# Editing a minibinder against EspA

The target is the secretion protein EspA from Burkholderia.

Target sequence: MTTITHNPVQFQMSQSVSGSEAGGHNVKNSHPIGDSIAMMLVIMDLLSRQTSAKLDDMQKKSNISRDAQDMANKVEASLAKLIKAEDKTTLDDSVIQYLRENNILVNDKTIDEFLADKEGGKLDKADLMSVKAALESVAGRASDFVQQSQLKMQQLMQNYNTAVQMINSLQSMLAESTKGIASAIR

Starting binder: QSPKEKKKKKEKQQKELAFVQKMEKRYFELQERKEKASGEERKKIEKEMNELAEEFGEELEKL

Computed backbone of the complex, before any changes:
Amino acid sequence: MTTITHNPVQFQMSQSVSGSEAGGHNVKNSHPIGDSIAMMLVIMDLLSRQTSAKLDDMQKKSNISRDAQDMANKVEASLAKLIKAEDKTTLDDSVIQYLRENNILVNDKTIDEFLADKEGGKLDKADLMSVKAALESVAGRASDFVQQSQLKMQQLMQNYNTAVQMINSLQSMLAESTKGIASAIR
Amino acid sequence: QSPKEKKKKKEKQQKELAFVQKMEKRYFELQERKEKASGEERKKIEKEMNELAEEFGEELEKL
């Protein structure tokens, strides 16, 4: 399975099928089972590309989940320093930059809009909780995407395995068909 | 293997071949359109081919 997607020798057949050789491949009048195997190899290549693309998306979302949670943890550390109801503190510059660069909204405002009415950039406990909640929401949605994608990935892998089993079955049919021809030719 | 097992294996192979041939017809129709297309039309057909592969996977689960 993985050797098929990562071994260039095993992909020589898919390259000849998927290439412009379609116009030169016996004018599509080869053995019907052989034509079906060639098409299956193209489908397997497409499934492999879909799997790789999904894995890349999952990695990106996993990084987002980790990074957003790390930023939420920084806000929690600041929150822990506020003891009295009137206490205020500023956000870490790294948190502000992260929110800005990733267009993360706090209470439906950009971080710059959210901070615009905070004197000196000072935030009370409720403000910090709002920022933390926004970051945790981003982390949670990214984590949910990864979890849902794991189920889809399992499905893609099962489909790939089933396609391999079908190719093996079709190759057995082809071998049986050509065995009869070889006996007659002798 | 018993006669029942050989018959069951052959019936499975025939169902698999019929399924593949049905999908093959749709694939080659898309391939022919792709050969005649260029630019954005070609990219749209390539997207349709990826959707066909996804549909192929979904139909496999019904077999």
């Amino acid at each position: 399975m993985t050797t098929i997607t990562h071994n260039p020798v095993q992909f020589q057949m898919s390259q000849s099928v998927s290439g412009s050789e379609a116009g030169g491949h016996n004018v599509k009048n080869s053995h019907p089972i052989g034509d079906s195997i060639a098409m299956m190899l193209v489908i397997m290549d497409l499934l492999s590309r879909q799997t790789s693309a999904k894995l890349d998306d999952m990695q990106k979302k996993s990084n987002i989940s980790r990074d957003a949670q790390d930023m939420a943890n920084k806000v929690e550390a600041s929150l822990a320093k506020l003891i009295k109801a009137e206490d205020k503190t500023t956000l870490d510059d790294s948190v502000i930059q992260y929110l800005r660069e990733n267009n993360i909204l706090v209470n439906d405002k950009t971080i710059d809009e959210f901070l615009a009415d905070k004197e000196g950039g000072k935030l009370d406990k409720a403000d910090l909780m709002s920022v933390k909640a926004a970051l945790e929401s981003v982390a949670g949605r990214a984590s949910d995407f990864v979890q849902q994608s794991q189920l889809k990935m399992q499905q893609l892998m099962q489909n790939y395995n089933t396609a391999v089993q079908m190719i093996n079955s079709l190759q057995s049919m082809l071998a049986e068909s050509t065995k009869g021809i070889a006996s007659a030719i002798r | 293997q018993s006669p029942k097992e050989k018959k069951k294996k052959k019936e499975k192979q025939q169902k698999e071949l019929a399924f593949v041939q049905k999908m093959e017809k749709r694939y080659f129709e898309l391939q022919e359109r792709k050969e005649k297309a260029s630019g954005e039309e070609r990219k749209k057909i390539e997207k349709e081919m990826n959707e066909l592969a996804e549909e192929f996977g979904e139909e496999l689960e019904k077999l």

All structures here, and all verdicts on whether an edit helps, harms or preserves binding, are computed rather than measured.

1. With the starting binder as the reference, what do Q21Y, N50R and L63M do? Predicted binding stays about the same, and the edits are not kept. Binder Arg50 retains the backbone hydrogen bond to target Gln50 and adds packing against it, but Tyr21 only grazes the target and position 63 still makes no lasting contact. Elsewhere, a salt bridge to target Glu176 appears while packing against target Met40 and Leu170 is lost.

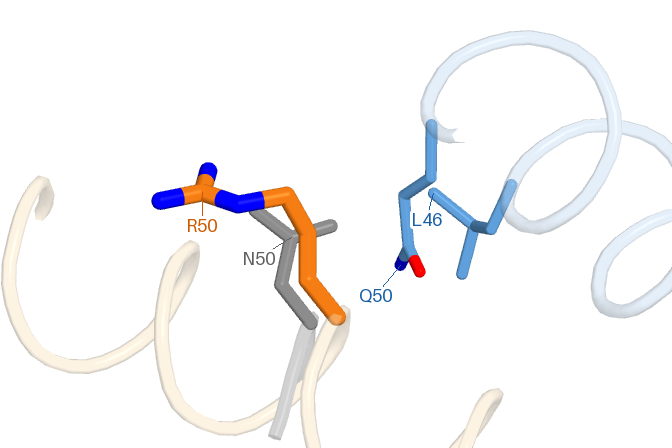
N50R beside target Leu46 and Gln50, with the old side chain gray, the new one orange and target residues blue. In every panel, a dashed line is a polar contact in that particular model; the description keeps to bonds found in a majority of the models.

2. How does a mutant with Q13M, L17M and E61Q fare? It comes out behind in the prediction. In the reference, binder Gln13 hydrogen-bonds to the backbone of target Ser169, Leu17 rests on target Leu170 and Met173, and Glu61 hydrogen-bonds to target Gln155. Methionine cannot replace glutamine's polar bond, which may matter, but the mutant cannot be placed reliably, so its contacts are unknown.

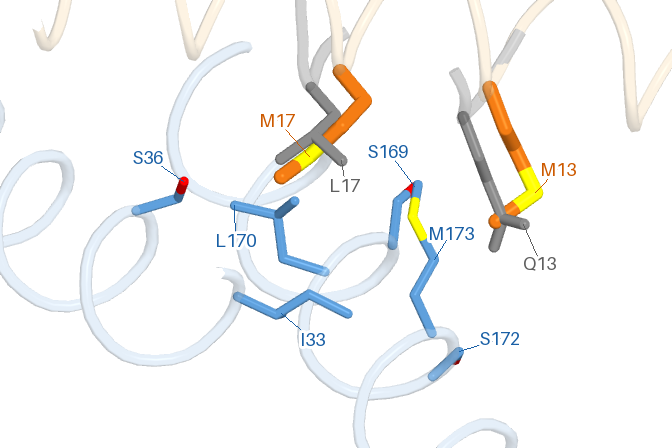
L17M and Q13M near target Ser169, Leu170 and Met173.

3. What follows from E24Y and L63V? The modelled interaction gets weaker, with no dependable binding position. Binder Glu24 sits near the like charge of target Asp35, but it also hydrogen-bonds to target Ser36 and leans on Met39. A bulky tyrosine may fit poorly here despite removing the repulsion. Binder Leu63 has no steady contact to lose.

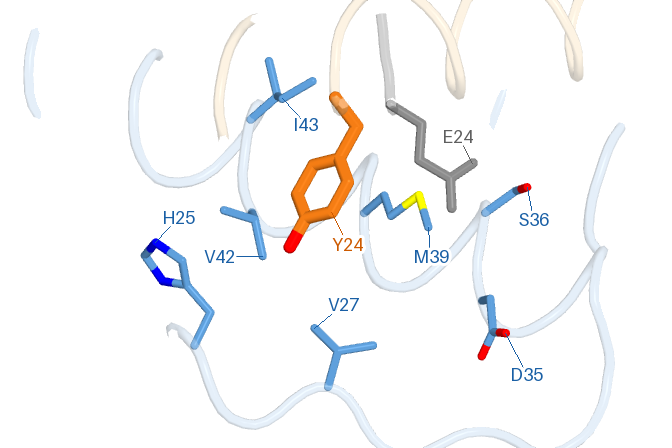
E24Y with target Asp35, Ser36 and Met39.

4. Do E16Y and F56G help or hurt? The pair is predicted to weaken binding and leaves the docking uncertain. Binder Phe56 covers target Met40 and Ile43, a hydrophobic patch that glycine has no side chain to cover, and glycine can also loosen a helix. Replacing binder Glu16, which meets target Met166 and Ser169, may contribute too.

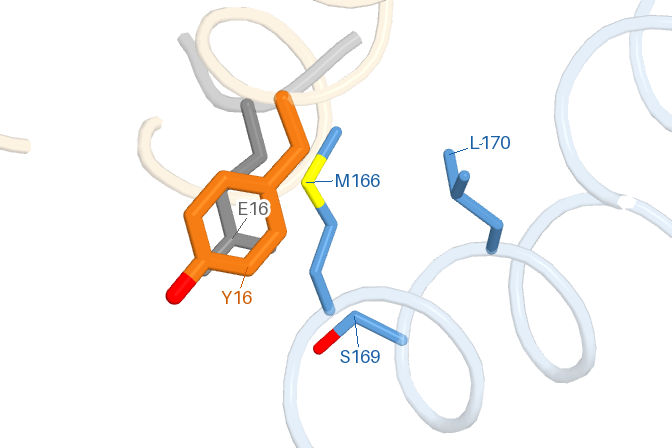
E16Y beside target Met166, Ser169 and Leu170.

5. What about V20I, E24G and G57V together? They come out level in the prediction, so the reference stays. Binder Ile20 extends valine's reach to target Met166 and Leu170, and Val57 settles against target Asn159 and Thr162. Losses may cancel these gains: Gly24 gives up the hydrogen bond to target Ser36, and binder Glu16 and Leu17 also lose contacts.

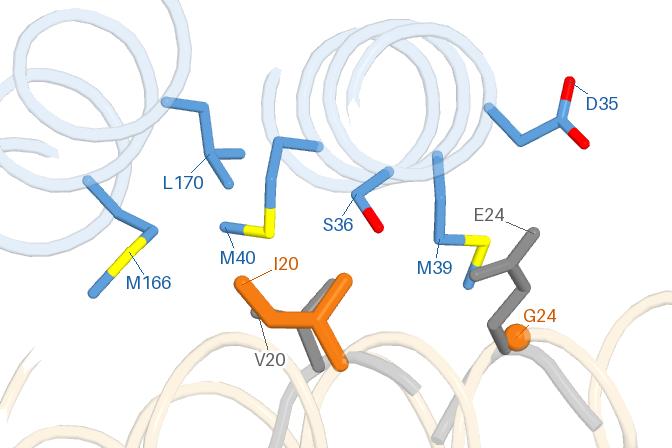
V20I and E24G among target Ser36, Met39, Met166 and Leu170.

6. Where do L17E and Q21N leave the binder? They are expected to reduce affinity, and no trustworthy complex emerges. Binder Gln21 only brushes target Ser36, whereas Leu17 lies against target Leu170 and Met173. Putting a charge beside those nonpolar side chains is the likelier problem, though the edits are not tested separately.

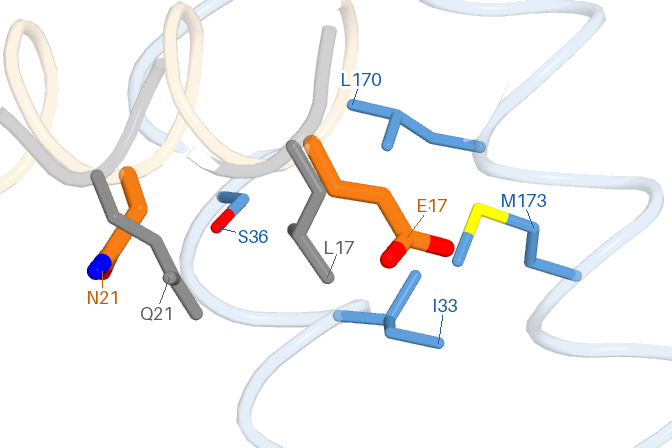
L17E and Q21N, laid onto the reference's pose, near target Ser36, Leu170 and Met173.

7. What is the effect of M49R, E54A and F56L? Modelled binding weakens, and the mutant's placement is unresolved. Ala54 cannot make the salt bridge that binder Glu54 forms with target Lys152, and Leu56 offers less surface than phenylalanine to target Met40 and Ile43. Either could matter, while binder Met49 has only a glancing contact with target Leu46.

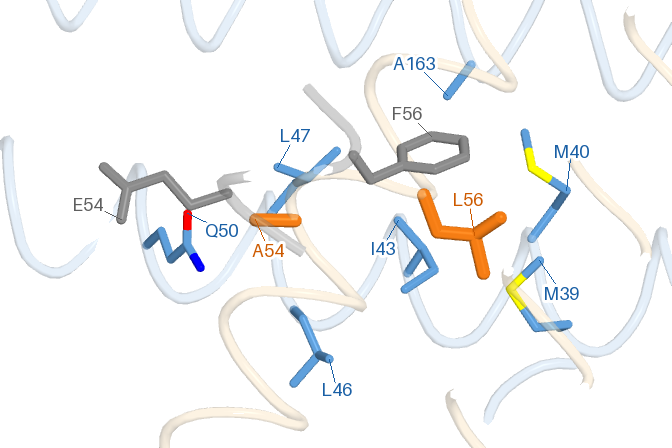
F56L and E54A, laid onto the reference's pose, with target Met40, Ile43 and Leu47.

8. How does the prediction respond to A53V and G57M? The modelled interaction gets far stronger, and this mutant becomes the reference. Where binder Gly57 hardly reaches target Asn159, methionine lies across Asn159, Thr162 and Ala163, plausibly filling empty space. Binder Val53 keeps alanine's contact with target Leu46 but not Ile43. The contacts point toward Met57, although the gain belongs to the pair.

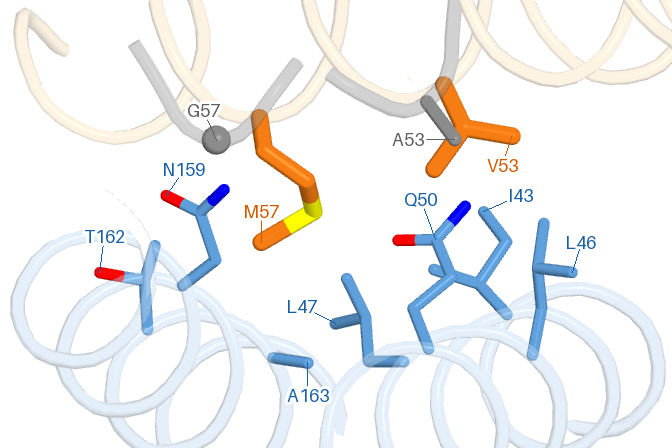
A53V and G57M with target Leu46, Asn159, Thr162 and Ala163.

9. What happens with M57G and E61Q? The mutant falls far behind in the prediction. The binder shifts and loses methionine's packing against target Asn159, Thr162 and Ala163, even as Gln61 gains a hydrogen bond to target Thr162. Because binder Val53 remains, this supports a major role for Met57, though E61Q clouds the comparison.

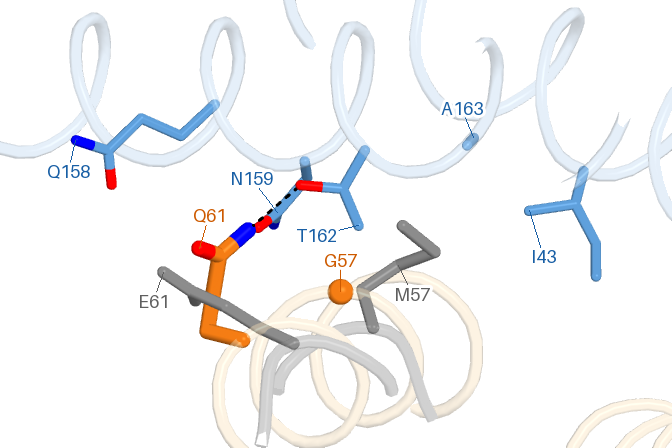
M57G and E61Q beside target Asn159, Thr162 and Ala163.

10. Do E16V, E24L and F28T change expected affinity? They reduce it sharply, and the complex cannot be modelled with confidence. Binder Glu16 and Glu24 hydrogen-bond to target Ser169 and Ser36 respectively, which valine and leucine side chains cannot do. Thr28 also lacks the ring that touches target His25. These losses may add up.

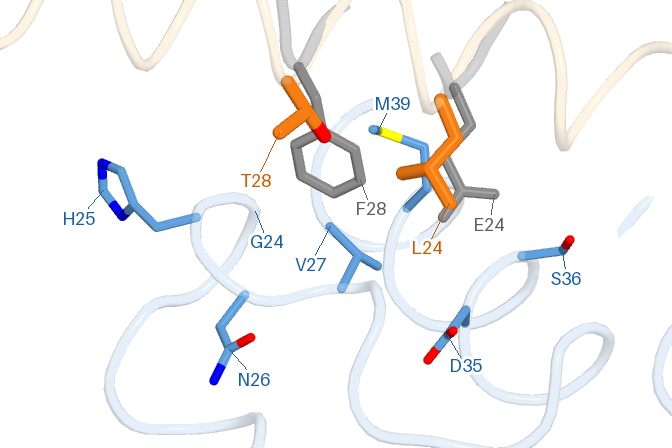
E24L and F28T near target His25, Asp35, Ser36 and Met39.

11. How do Q13I, V53I and M57Q compare with the reference? Predicted binding is much weaker, with no reliable arrangement to inspect. Binder Met57 gives way to a more polar side chain that may pack less well around target Ala163. The isoleucines also change the shapes presented to target Met173 and Leu46, so the cause remains open.

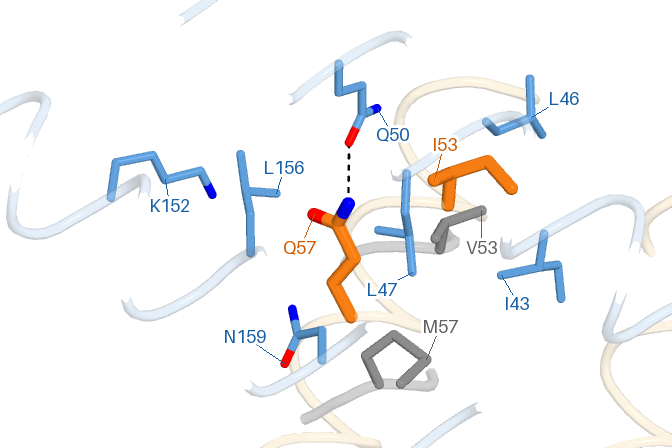
M57Q and V53I among target Ile43, Leu46, Leu47 and Asn159.

12. What comes of Q13N, E16T and V53G? They are predicted to weaken binding greatly, and the binder finds no convincing position. Each edit shortens a side chain that touches the target, at Met173, Met166 and Leu46 respectively. Lost reach is one plausible cause, and a lower tendency to form helices is another.

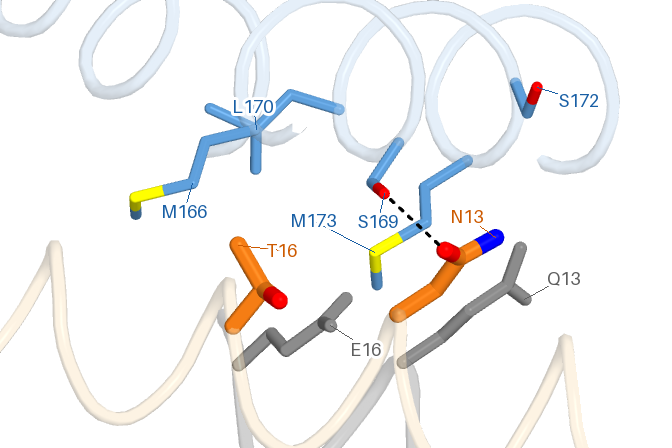
Q13N and E16T with target Met166, Ser169 and Met173.

13. Which way do Q13F and L60N move the design? It lands far behind in the prediction, its contacts undetermined. Binder Leu60 nestles against target Thr162 and Met166, where polar asparagine is probably a poor substitute. Phenylalanine could in principle suit target Met173, the partner of binder Gln13, but this pair cannot reveal its separate effect.

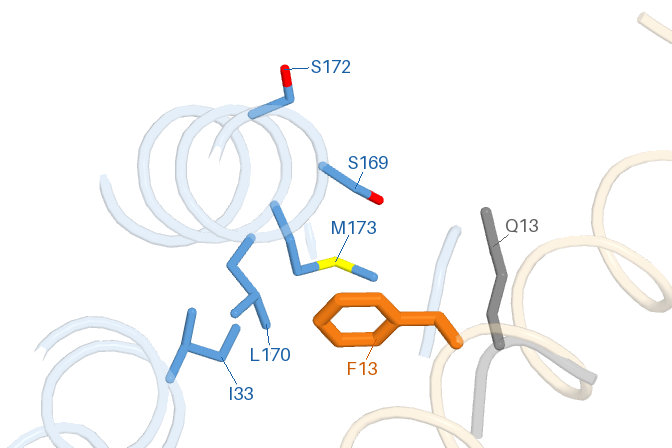
Q13F near target Ser169, Leu170 and Met173.

14. What do E16Q, F28Y and M49I bring? They are expected to enhance affinity, and all three enter the reference. Binder Gln16 stays against target Met166 without the hydrogen bond to Ser169, so that bond appears dispensable. The ring at binder position 28 moves from target His25 to Met39, and position 49 stays out of steady contact. These modest changes do not clearly explain the gain.

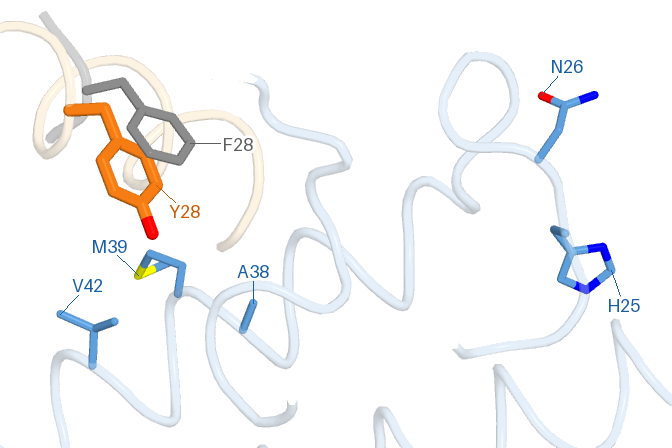
F28Y beside target His25, Asn26 and Met39.

15. How does the binder take K10L, Y27R and L60F? The modelled interaction becomes far weaker, and its geometry is uncertain. Arg27 puts a charge where tyrosine meets target Val42, while Phe60 may be too bulky for leucine's place against target Thr162 and Met166. Binder Lys10 has no regular partner on the target.

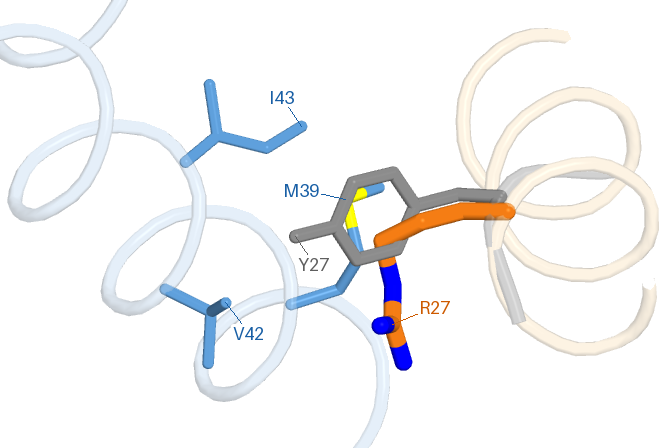
Y27R, laid onto the reference's pose, with target Met39, Val42 and Ile43.

16. What results from Q21T, E24A and L60E? Expected affinity drops steeply, and no credible docking emerges. Glu60 would bring a charge against target Met166, and Ala24 cannot keep glutamate's hydrogen bond to target Ser36. Binder Gln21 only skims the target, making its replacement a less likely cause.

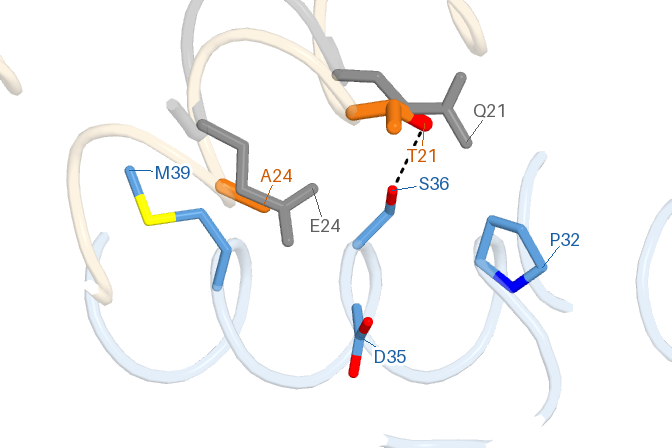
E24A and Q21T near target Pro32, Asp35, Ser36 and Met39.

17. Where do K6L, V20I and E55S lead? The mutant comes out ahead in the prediction and becomes the reference. Binder Ile20 keeps valine's contacts with target Ser36, Met40 and Met166 and adds Met39 and Leu170. Positions 6 and 55 make no steady contact before or after, so fuller packing at 20 is the natural inference. Still, V20I is never tested alone, and mutant 5 contains it without a net gain.

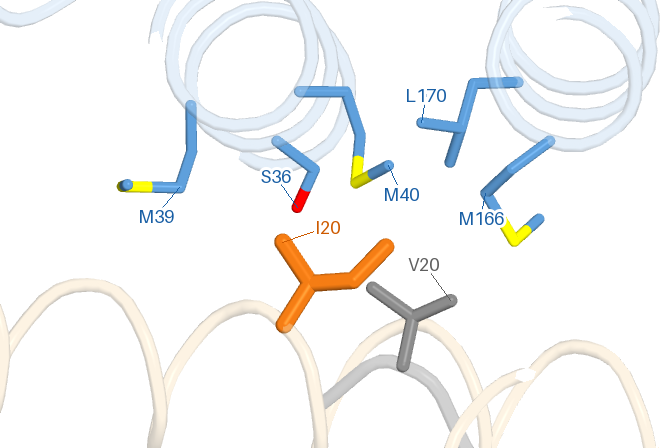
V20I among target Ser36, Met39, Met40, Met166 and Leu170.

18. What do N50D and E61K do? Predicted binding is essentially unchanged, and the reference stays. Binder Asp50 hydrogen-bonds to target Gln50 just as asparagine does. Lys61 replaces glutamate's faint contacts with packing along target Gln158, Asn159 and Thr162 and a hydrogen bond to Asn159. The contacts do not explain why this brings no advantage.

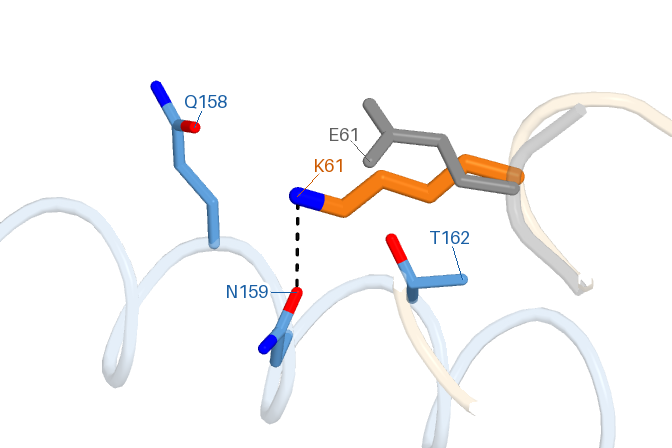
E61K beside target Gln158, Asn159 and Thr162.

The best design overall is mutant 17, which carries K6L, E16Q, V20I, F28Y, M49I, A53V, E55S and G57M. It comes out far ahead of the start in the prediction, with a confidently modelled interface.

Final binder: QSPKELKKKKEKQQKQLAFIQKMEKRYYELQERKEKASGEERKKIEKEINELVESFMEELEKL

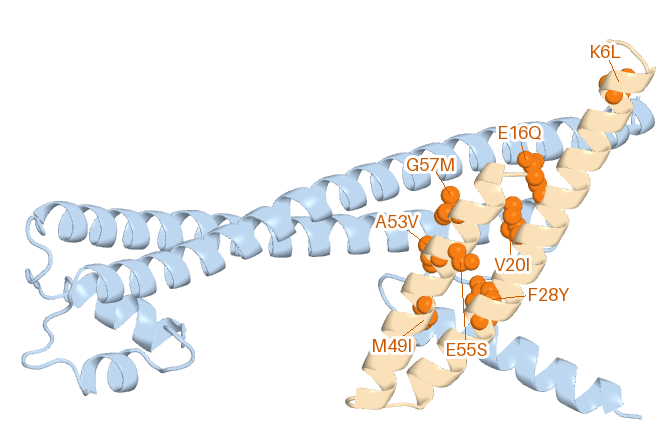
The whole final complex, with the target pale blue, the binder pale orange and side chains that differ from the start as orange spheres.

Against EspA, the predictions favor a well-filled hydrophobic face spanning both binder helices. On the first, they favor Ile20 reaching target Met39, Met40, Met166 and Leu170, flanked by Leu17 against target Ile33 and Met173 and aromatic Tyr27 against target Met39, Val42 and Leu46. On the second, they favor compact Val53 at target Leu46 and Leu47, aromatic Phe56 at target Met40 and Ile43, and Leu60 at target Met40 and Met166. Long, flexible Met57, part of the largest gain, stretches from target Ile43 and Leu47 to Asn159, Thr162 and Ala163.

Around that face, the favored side chains are polar. Binder Gln13 and Gln16 lie against target Met173 and Met166, Asn50 hydrogen-bonds to target Gln50, and acidic Glu24 and Glu54 form salt bridges with target Lys28 and Lys152. Binder position 50 also tolerates arginine or aspartate.

The predictions disfavor mutants that put charge at binder positions 17, 27 or 60, shrink Phe56, put glycine at 53, replace Met57 with glycine or glutamine, swap Leu60 for asparagine or phenylalanine, or put tyrosine or leucine at 24. Because every mutant combines edits, each of these preferences is an inference about the individual position.